A binder for this PadR family transcriptional regulator faced a problem of mixed chemistry. The site was largely helical, with leucine, isoleucine and methionine side chains lying among tyrosines, an asparagine and charged residues. Nonpolar surfaces gain from being shielded from water, whereas polar groups pay for burial unless they find a partner, and the binder had to accommodate both.

Target sequence: MKAQESKALRRLKESLTTGNLWLSILTLLKKRDCYAYEISPLIKKQFGFEMNLIMGYLVLYKMEADGLISSYHMERKKYYKIIPFGKKQLENGKKLLTSTAARFG

Starting design, an 89-residue minibinder: SSEELKRLLLILARYYEGKGEGPVKEGEEEFKEIWEVLVSKLGLSEDITPNIFYKAIKSAPPEILEAMIKELEELMKEYRKEKKEAEAQ

Predicted structure:
């Protein structure tokens, strides 16, 4: 009676969502700059998964340190913006996922 | 914020900013256990180190920090409940 997914499939789903948030976040920031509070609801709306605030902010912090995004303050809020290196990495990540999936037949 | 969360943040600060000027004996075992809980409950990727975690929290804008502290408090409350239940078995 229960529709159950395997632990392996669940881990894959997690890897493609919360485990690689930078893909989803860069996709959002490609559309417009975002304040950190906006990212969780936008991810749920566009990608259909929940993201806790702590992990989201930690990933944003590391993405900026890695040169994928930059930040600025406007109206006492810290906004994030995708920059050219981040756009390139997003495209490279998309290509990697596509080619990898193709190899599974 | 709870006194345990403040203690955790202080232990992280001592461990990662100063490398512990003396032996980091007090709280070292508790820190490792709590860090493993945070990694599991938050789904932290392997490149999120305790140092990155501490620095990100320390630099967070006030409204984000307040929300993050509340979420951490709920996680620690859940952890303590699970630990008590495991010890009772």
């Amino acid at each position: 009676m229960k529709a159950q997914e395997s632990k392996a499939l669940r881990r894959l789903k997690e890897s493609l969502t919360t485990g690689n948030l930078w893909l989803s976040i860069l996709t959002l920031l490609k559309k417009r700059d975002c304040y950190a509070y906006e990212i969780s609801p936008l991810i749920k709306k566009q990608f259909g998964f929940e993201m806790n605030l702590i992990m989201g902010y930690l990933v944003l912090y590391k993405m900026e340190a890695d040169g994928l995004i930059s930040s600025y303050h406007m109206e006492r809020k810290k906004y994030y913006k995708i920059i050219p290196f981040g756009k390139k990495q997003l495209e490279n990540g998309k290509k990697l996922l596509t080619s990898t999936a193709a190899r599974f037949g | 914020s709870s006194e345990e969360l403040k203690r955790l943040l202080l232990i992280l600060a001592r461990y990662y900013e100063g490398k512990g000027e003396g032996p980091v004996k007090e709280g070292e075992e508790e820190f490792k256990e709590i860090w493993e809980v945070l990694v599991s409950k938050l789904g932290l990727s392997e490149d999120i180190t305790p140092n990155i975690f501490y620095k990100a929290i320390k630099s967070a804008p006030p409204e984000i920090l307040e929300a993050m502290i509340k979420e951490l408090e709920e996680l620690m409350k859940e952890y303590r409940k699970e630990k008590k239940e495991a010890e009772a078995q």

All structures and outcomes described here came from computer prediction, and none was measured in an experiment.

At the outset, the binder's L42, M68, E71 and L72 gathered around target I54, while its I48 and F53 lay against target L58. The binder's third helix and the residues just after it covered target Y37, Y57 and Y61, and its D47 formed a salt bridge with target K62. Mutations were always made in the binder. Each mutant was built from, and compared with, the working design, meaning the best design up to that point.

## Mutant 1: P61L and E71K

The computed result for P61L with E71K was much weaker binding. Binder P61, in a loop, had rested on target Y57 and K78, and binder E71 had hydrogen-bonded to the backbone of target I54. The mutant had no reliable placement on the target. Losing proline's rigidity or reversing the charge could have been responsible, but the two were not separated. Both mutations were discarded.

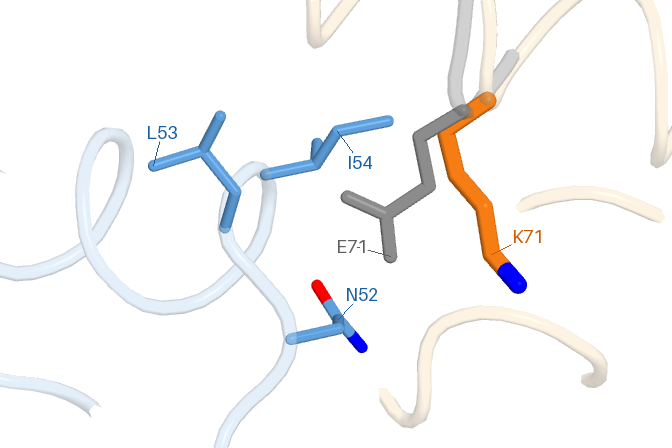
E71K beside target N52, L53 and I54, with the old side chain in gray, the new one in orange and target residues in blue. These views use one predicted model apiece and draw its polar contacts as dashes; the text counts only contacts that most of the models share.

## Mutant 2: A67V and E71I

Together, A67V and E71I likely left complex formation unaffected. In the binder's fourth helix, position 67 traded target Y37 for L53, while I71 stayed against target I54 without the glutamate's hydrogen bond. That bond appeared dispensable in this setting, as did another that vanished between binder E63 and target Y35. The working design stayed as it was.

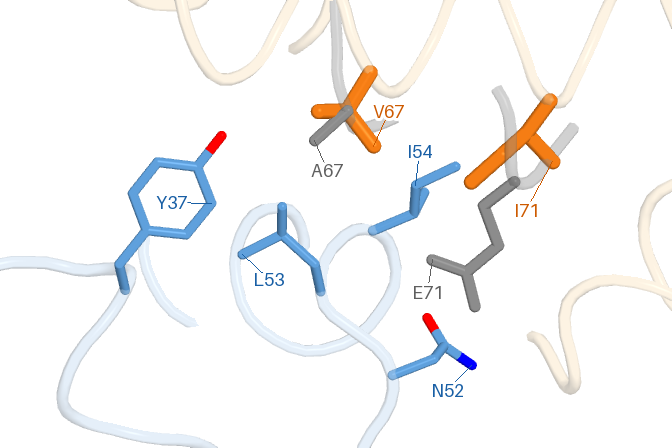
E71I and A67V with target Y37, N52, L53 and I54.

## Mutant 3: A67I

A67I was best regarded as neutral for predicted binding. Isoleucine kept alanine's contact with target Y37 and also reached L53. However, hydrogen bonds from binder L42 to target N52 and from binder E63 to target Y35 disappeared, perhaps offsetting the added nonpolar contact. The mutation was not kept.

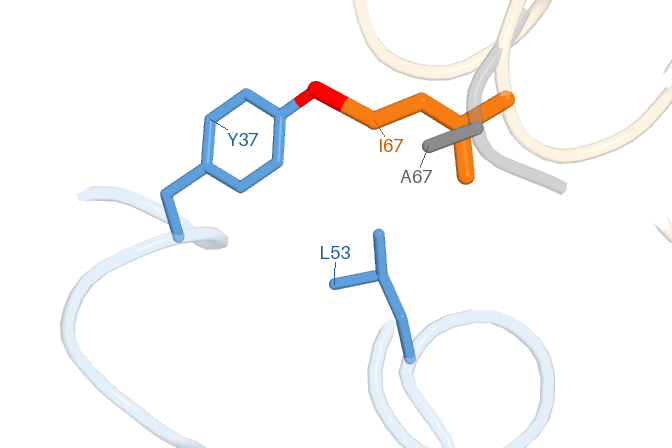
A67I near target Y37 and L53.

## Mutant 4: I48V and M68E

With I48V and M68E installed, the binder was predicted to be far inferior. Binder I48 had leaned on target L58 and K62, and M68 on target I54 and Y57; afterward, no credible bound arrangement emerged. Burying a carboxylate against nonpolar surface is costly, which made M68E a plausible cause, although shortening residue 48 may have contributed. The pair was dropped.

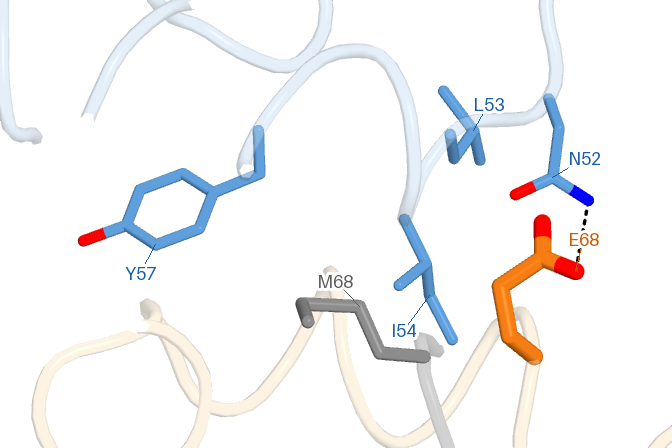
M68E with target N52, L53, I54 and Y57.

## Mutant 5: F53Y

Carrying F53Y, the binder was about level with the working design in modelled binding. The ring on its third helix met target L58 with or without the hydroxyl. Binder A60 gained a backbone hydrogen bond to target Y57, while the bonds to target N52 and Y35 lapsed. Either aromatic residue seemed acceptable, and phenylalanine stayed.

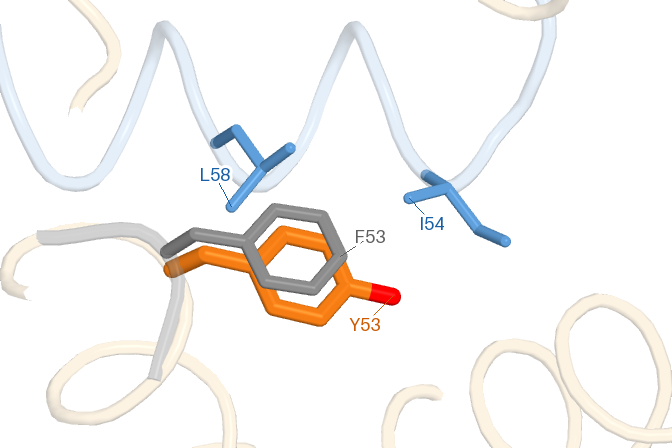
F53Y next to target I54 and L58.

## Mutant 6: L42F and I48L

For L42F with I48L, computed binding was essentially unaltered. On the binder's second helix, position 42 exchanged contact with target I54 and a backbone hydrogen bond to N52 for packing against N52 and M55. Binder L48 covered target L58 and K62 just as isoleucine had, as might be expected of an isomer. Neither mutation was retained.

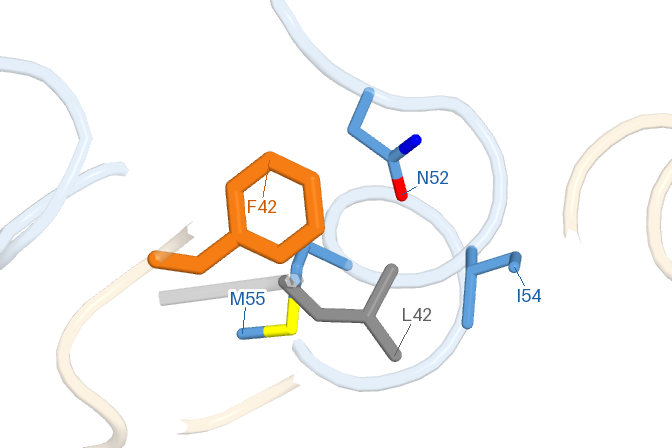
L42F among target N52, I54 and M55.

## Mutant 7: D47E and E71R

D47E and E71R likely made little difference to complex formation. The longer acid in the binder's loop lost the salt bridge and only grazed target K62, while binder R71 still lay against target I54. Binder S59 picked up a hydrogen bond to target Y57 as binder E63 left Y35. A positive charge at 71 was thus tolerable here, cautioning against blaming charge alone for mutant 1. The working design stood.

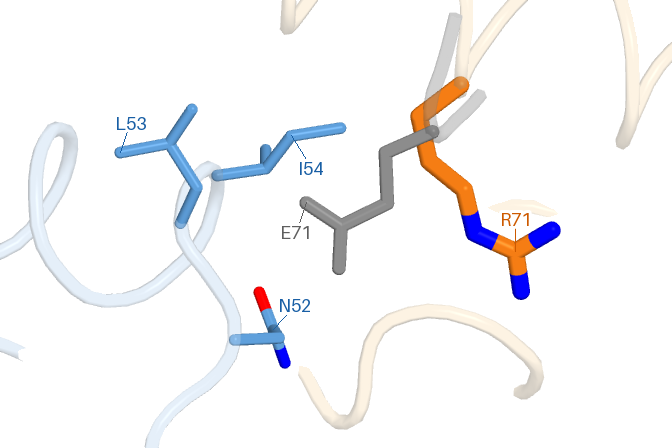
E71R alongside target N52, L53 and I54.

## Mutant 8: I48P and A60I

I48P with A60I amounted to a large downgrade in predicted binding. Both were loop positions in the binder, I48 touching target L58 and K62, and A60 touching target Y57. The mutant could not be placed with confidence. Proline may have distorted one loop, or isoleucine crowded the other, and both were set aside.

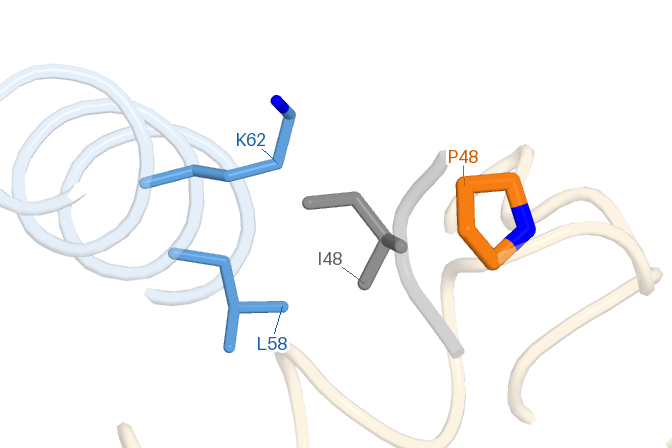
I48P near target L58 and K62, with the mutant laid onto the earlier design's pose.

## Mutant 9: L44Y

With L44Y installed, the binder was expected to be roughly equivalent. This loop leucine had only brushed target M55 and L58, and tyrosine made no lasting contact, so there was apparently little to lose at this stage. The hydrogen bond to target N52 passed from binder L42 to E71. Leucine remained.

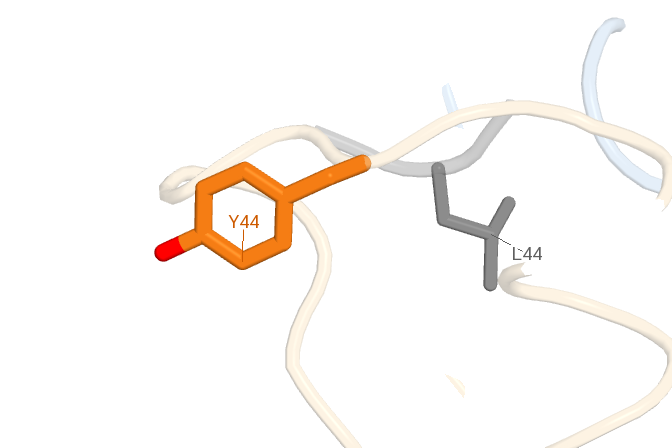
L44Y, with the old binder laid onto the new pose and no target residue close enough to draw.

## Mutant 10: F53H and M68R

Carrying F53H and M68R, the binder was severely impaired in predicted binding, and had no convincing docked position. Binder F53 had covered target L58, and M68 target I54 and Y57. A smaller polar ring and a charged side chain probably suited those surfaces poorly, though their separate effects were unknown. Neither was carried forward.

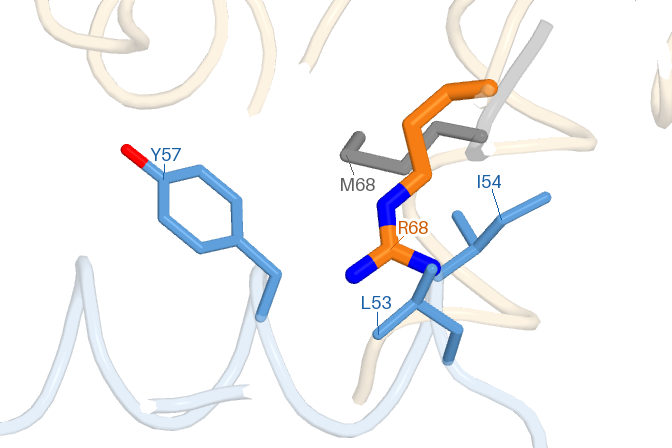
M68R by target L53, I54 and Y57, with the mutant laid onto the earlier design's pose.

## Mutant 11: I48V and P61I

The calculation for I48V with P61I gave weaker binding. The binder shifted on the target: its V48 moved from target L58 and K62 to Y37, L53 and Y57, and its I61 held none of proline's contacts. Binder D47 also left target K62. These loop residues may have helped set the binder's position, but neither was tested alone. The pair was rejected.

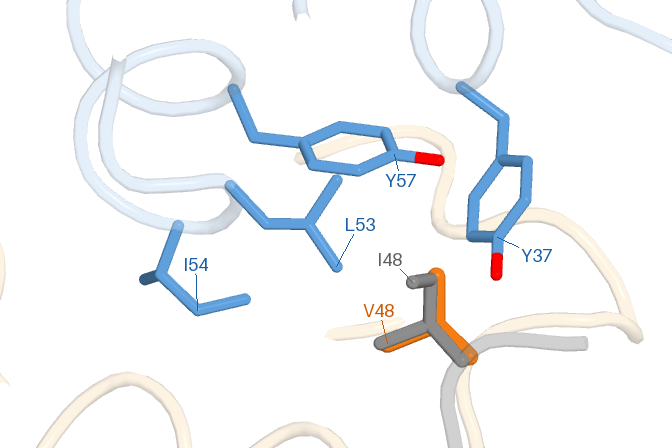
I48V with target Y37, L53, I54 and Y57, the old binder laid onto the new pose.

## Mutant 12: K41R and S59E

K41R with S59E likely favored complex formation. Binder position 41 had no steady contact before or after. On the third helix, binder S59 had scarcely reached target Y57 and Y61, whereas E59 lay against Y61 and hydrogen-bonded to it. A carboxylate is a good partner for a tyrosine hydroxyl, suggesting an explanation, though an indirect effect of R41 remained possible. Both mutations entered the working design.

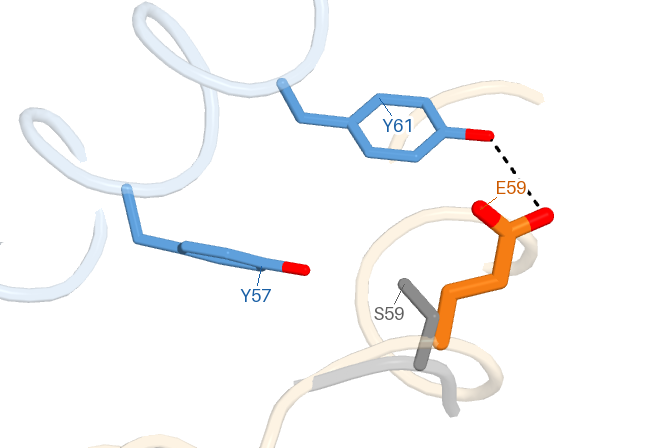
S59E beside target Y57 and Y61.

## Mutant 13: A56V

A56V ranked as an upgrade in predicted binding. Binder A56 had sat against target Y57 and Y61, with a backbone hydrogen bond to Y57. Valine lost that bond but kept both rings and added target L58, presumably filling spare nonpolar space. Binder L38 also gained target I54, and L42 packed against target N52 and M55. The gain came even though binder E59 let go of target Y61, and V56 joined the working design.

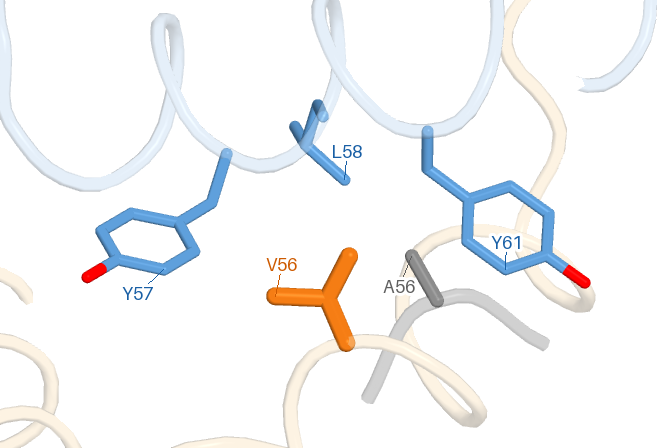
A56V among target Y57, L58 and Y61.

## Mutant 14: A67L and L72Q

With A67L and L72Q installed, the binder was modelled as inferior. Position 67, by then just skimming target L53, gained contact with Y37, while position 72 remained marginal to target I54. Binder L42 and E71 both came away from I54. That uncovering may have outweighed the new contact, but could not be assigned to either mutation. Both were discarded.

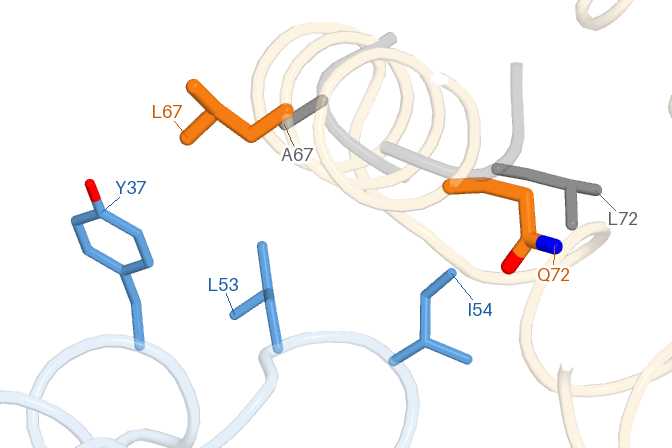
A67L and L72Q with target Y37, L53 and I54.

## Mutant 15: K55R and A67K

Carrying K55R and A67K, the binder improved on the working design in predicted binding. Binder R55 lay on target Y61, as lysine had. Binder K67 both packed against target Y37 and hydrogen-bonded to it, a combination unavailable to the nonpolar side chains tried there. Binder E59 also regained its bond to target Y61. Either mutation could have driven the gain, and both were carried forward.

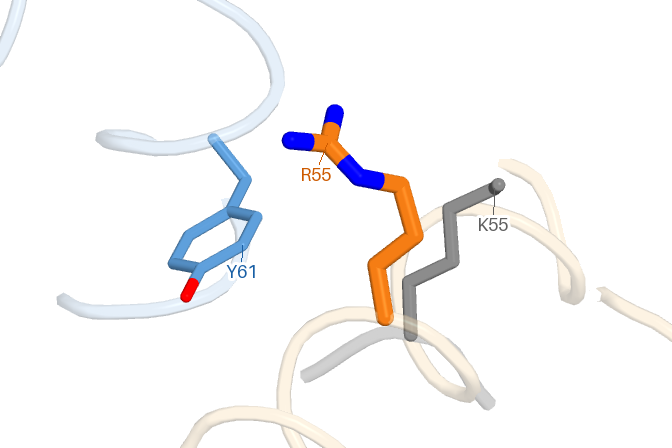
K55R against target Y61.

## Mutant 16: L42F

Computed binding for L42F alone was weaker. Binder L42 now touched target N52, I54 and M55, and phenylalanine kept N52 and M55 but lost I54. In mutant 6, alongside I48L, that loss had come with new packing. Here leucine already supplied that packing, which may explain why the same swap now had a cost. L42 stayed.

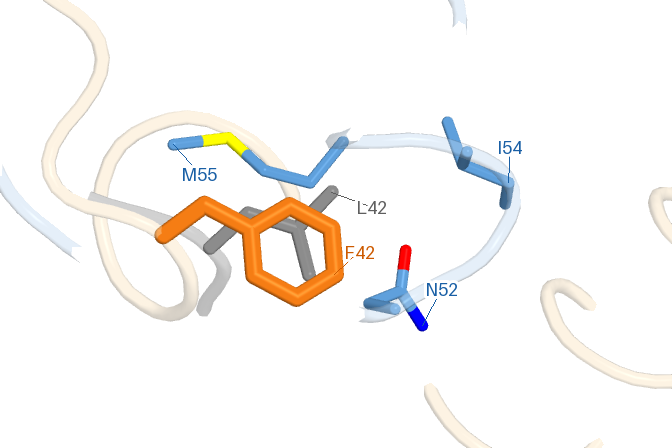
L42F near target N52, I54 and M55.

## Mutant 17: V24I and M68F

V24I with M68F likely disfavored complex formation strongly. Binder position 24 made no steady target contact in either form. Binder M68 had spanned target L53, I54 and Y57, but phenylalanine reached only I54. Methionine's flexible shape therefore seemed to matter as well as its nonpolar character, although an effect of V24I was not excluded. The pair was dropped.

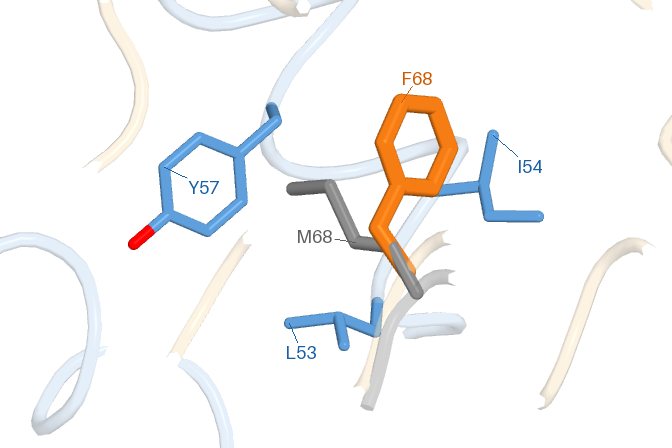
M68F with target L53, I54 and Y57.

## Mutant 18: L44D

L44D represented a large downgrade in modelled binding. In the working design, binder L44 had settled against target M55 and L58. Aspartate made no stable contact, and binder L38 and L42 both lost target I54. Unlike in mutant 9, leucine now had packing to lose, and a short charged group was presumably a poor substitute. The mutation was rejected.

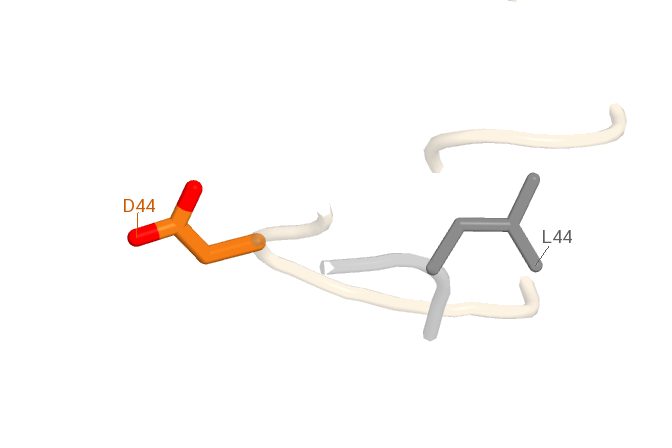
L44D, with the old binder laid onto the new pose and no target residue near enough to show.

## Mutant 19: L44T

With L44T installed, the binder was again predicted to be far inferior. Threonine also lost target M55 and L58, while binder L38 left target I54 and the salt bridge from binder D47 to target K62 broke. Since threonine is uncharged, the shared problem was probably the loss of leucine's nonpolar reach. L44 was retained.

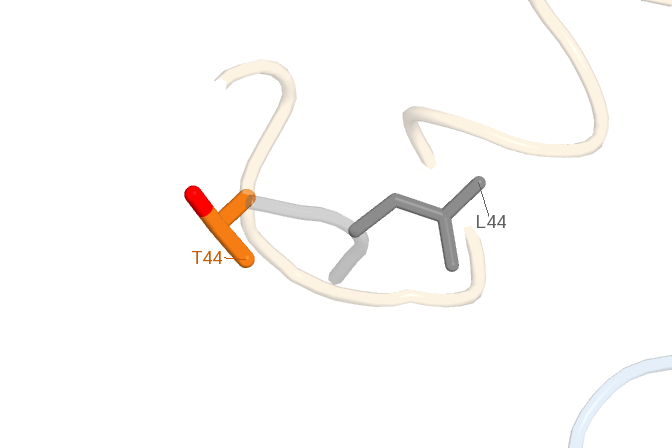
L44T, with the old binder laid onto the new pose and no target residue within drawing range.

## What the predictions favored

The best design was mutant 15, carrying K41R, K55R, A56V, S59E and A67K. Its interface was modelled with confidence, and its predicted binding far surpassed that of the starting design.

Final design: SSEELKRLLLILARYYEGKGEGPVKEGEEEFKEIWEVLVSRLGLSEDITPNIFYRVIKEAPPEILEKMIKELEELMKEYRKEKKEAEAQ

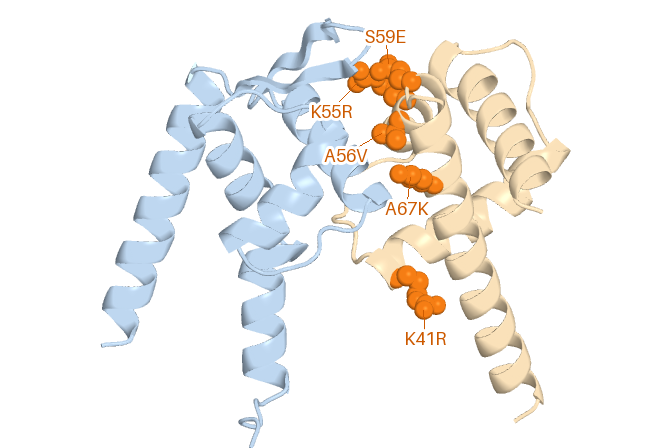
The whole final complex, with the target in pale blue, the binder in pale orange and side chains that differ from the start as orange spheres.

The predictions favored closely fitted nonpolar side chains over target L53, I54, M55, Y57 and L58. The binder supplied leucines at 38, 42 and 44, isoleucines at 48, 52 and 64, an aromatic ring at 53, a flexible methionine at 68 and a compact valine at 56. A56V was the only gain traced to a single mutation.

Around this patch, the favored design used long side chains that could both pack and make polar contacts. Binder K67 hydrogen-bonded to target Y37, while binder E59 bonded to target Y61 and formed a salt bridge with K78, and binder R55 also covered Y61. Binder positions 47 and 71 appeared more forgiving.

The changes to avoid in the mature interface were a short polar residue at binder position 44 and phenylalanine at 42. Evidence from paired mutations also argued, less directly, against charge or a rigid ring at 68, histidine at 53, valine or proline at 48, and replacing the binder's P61.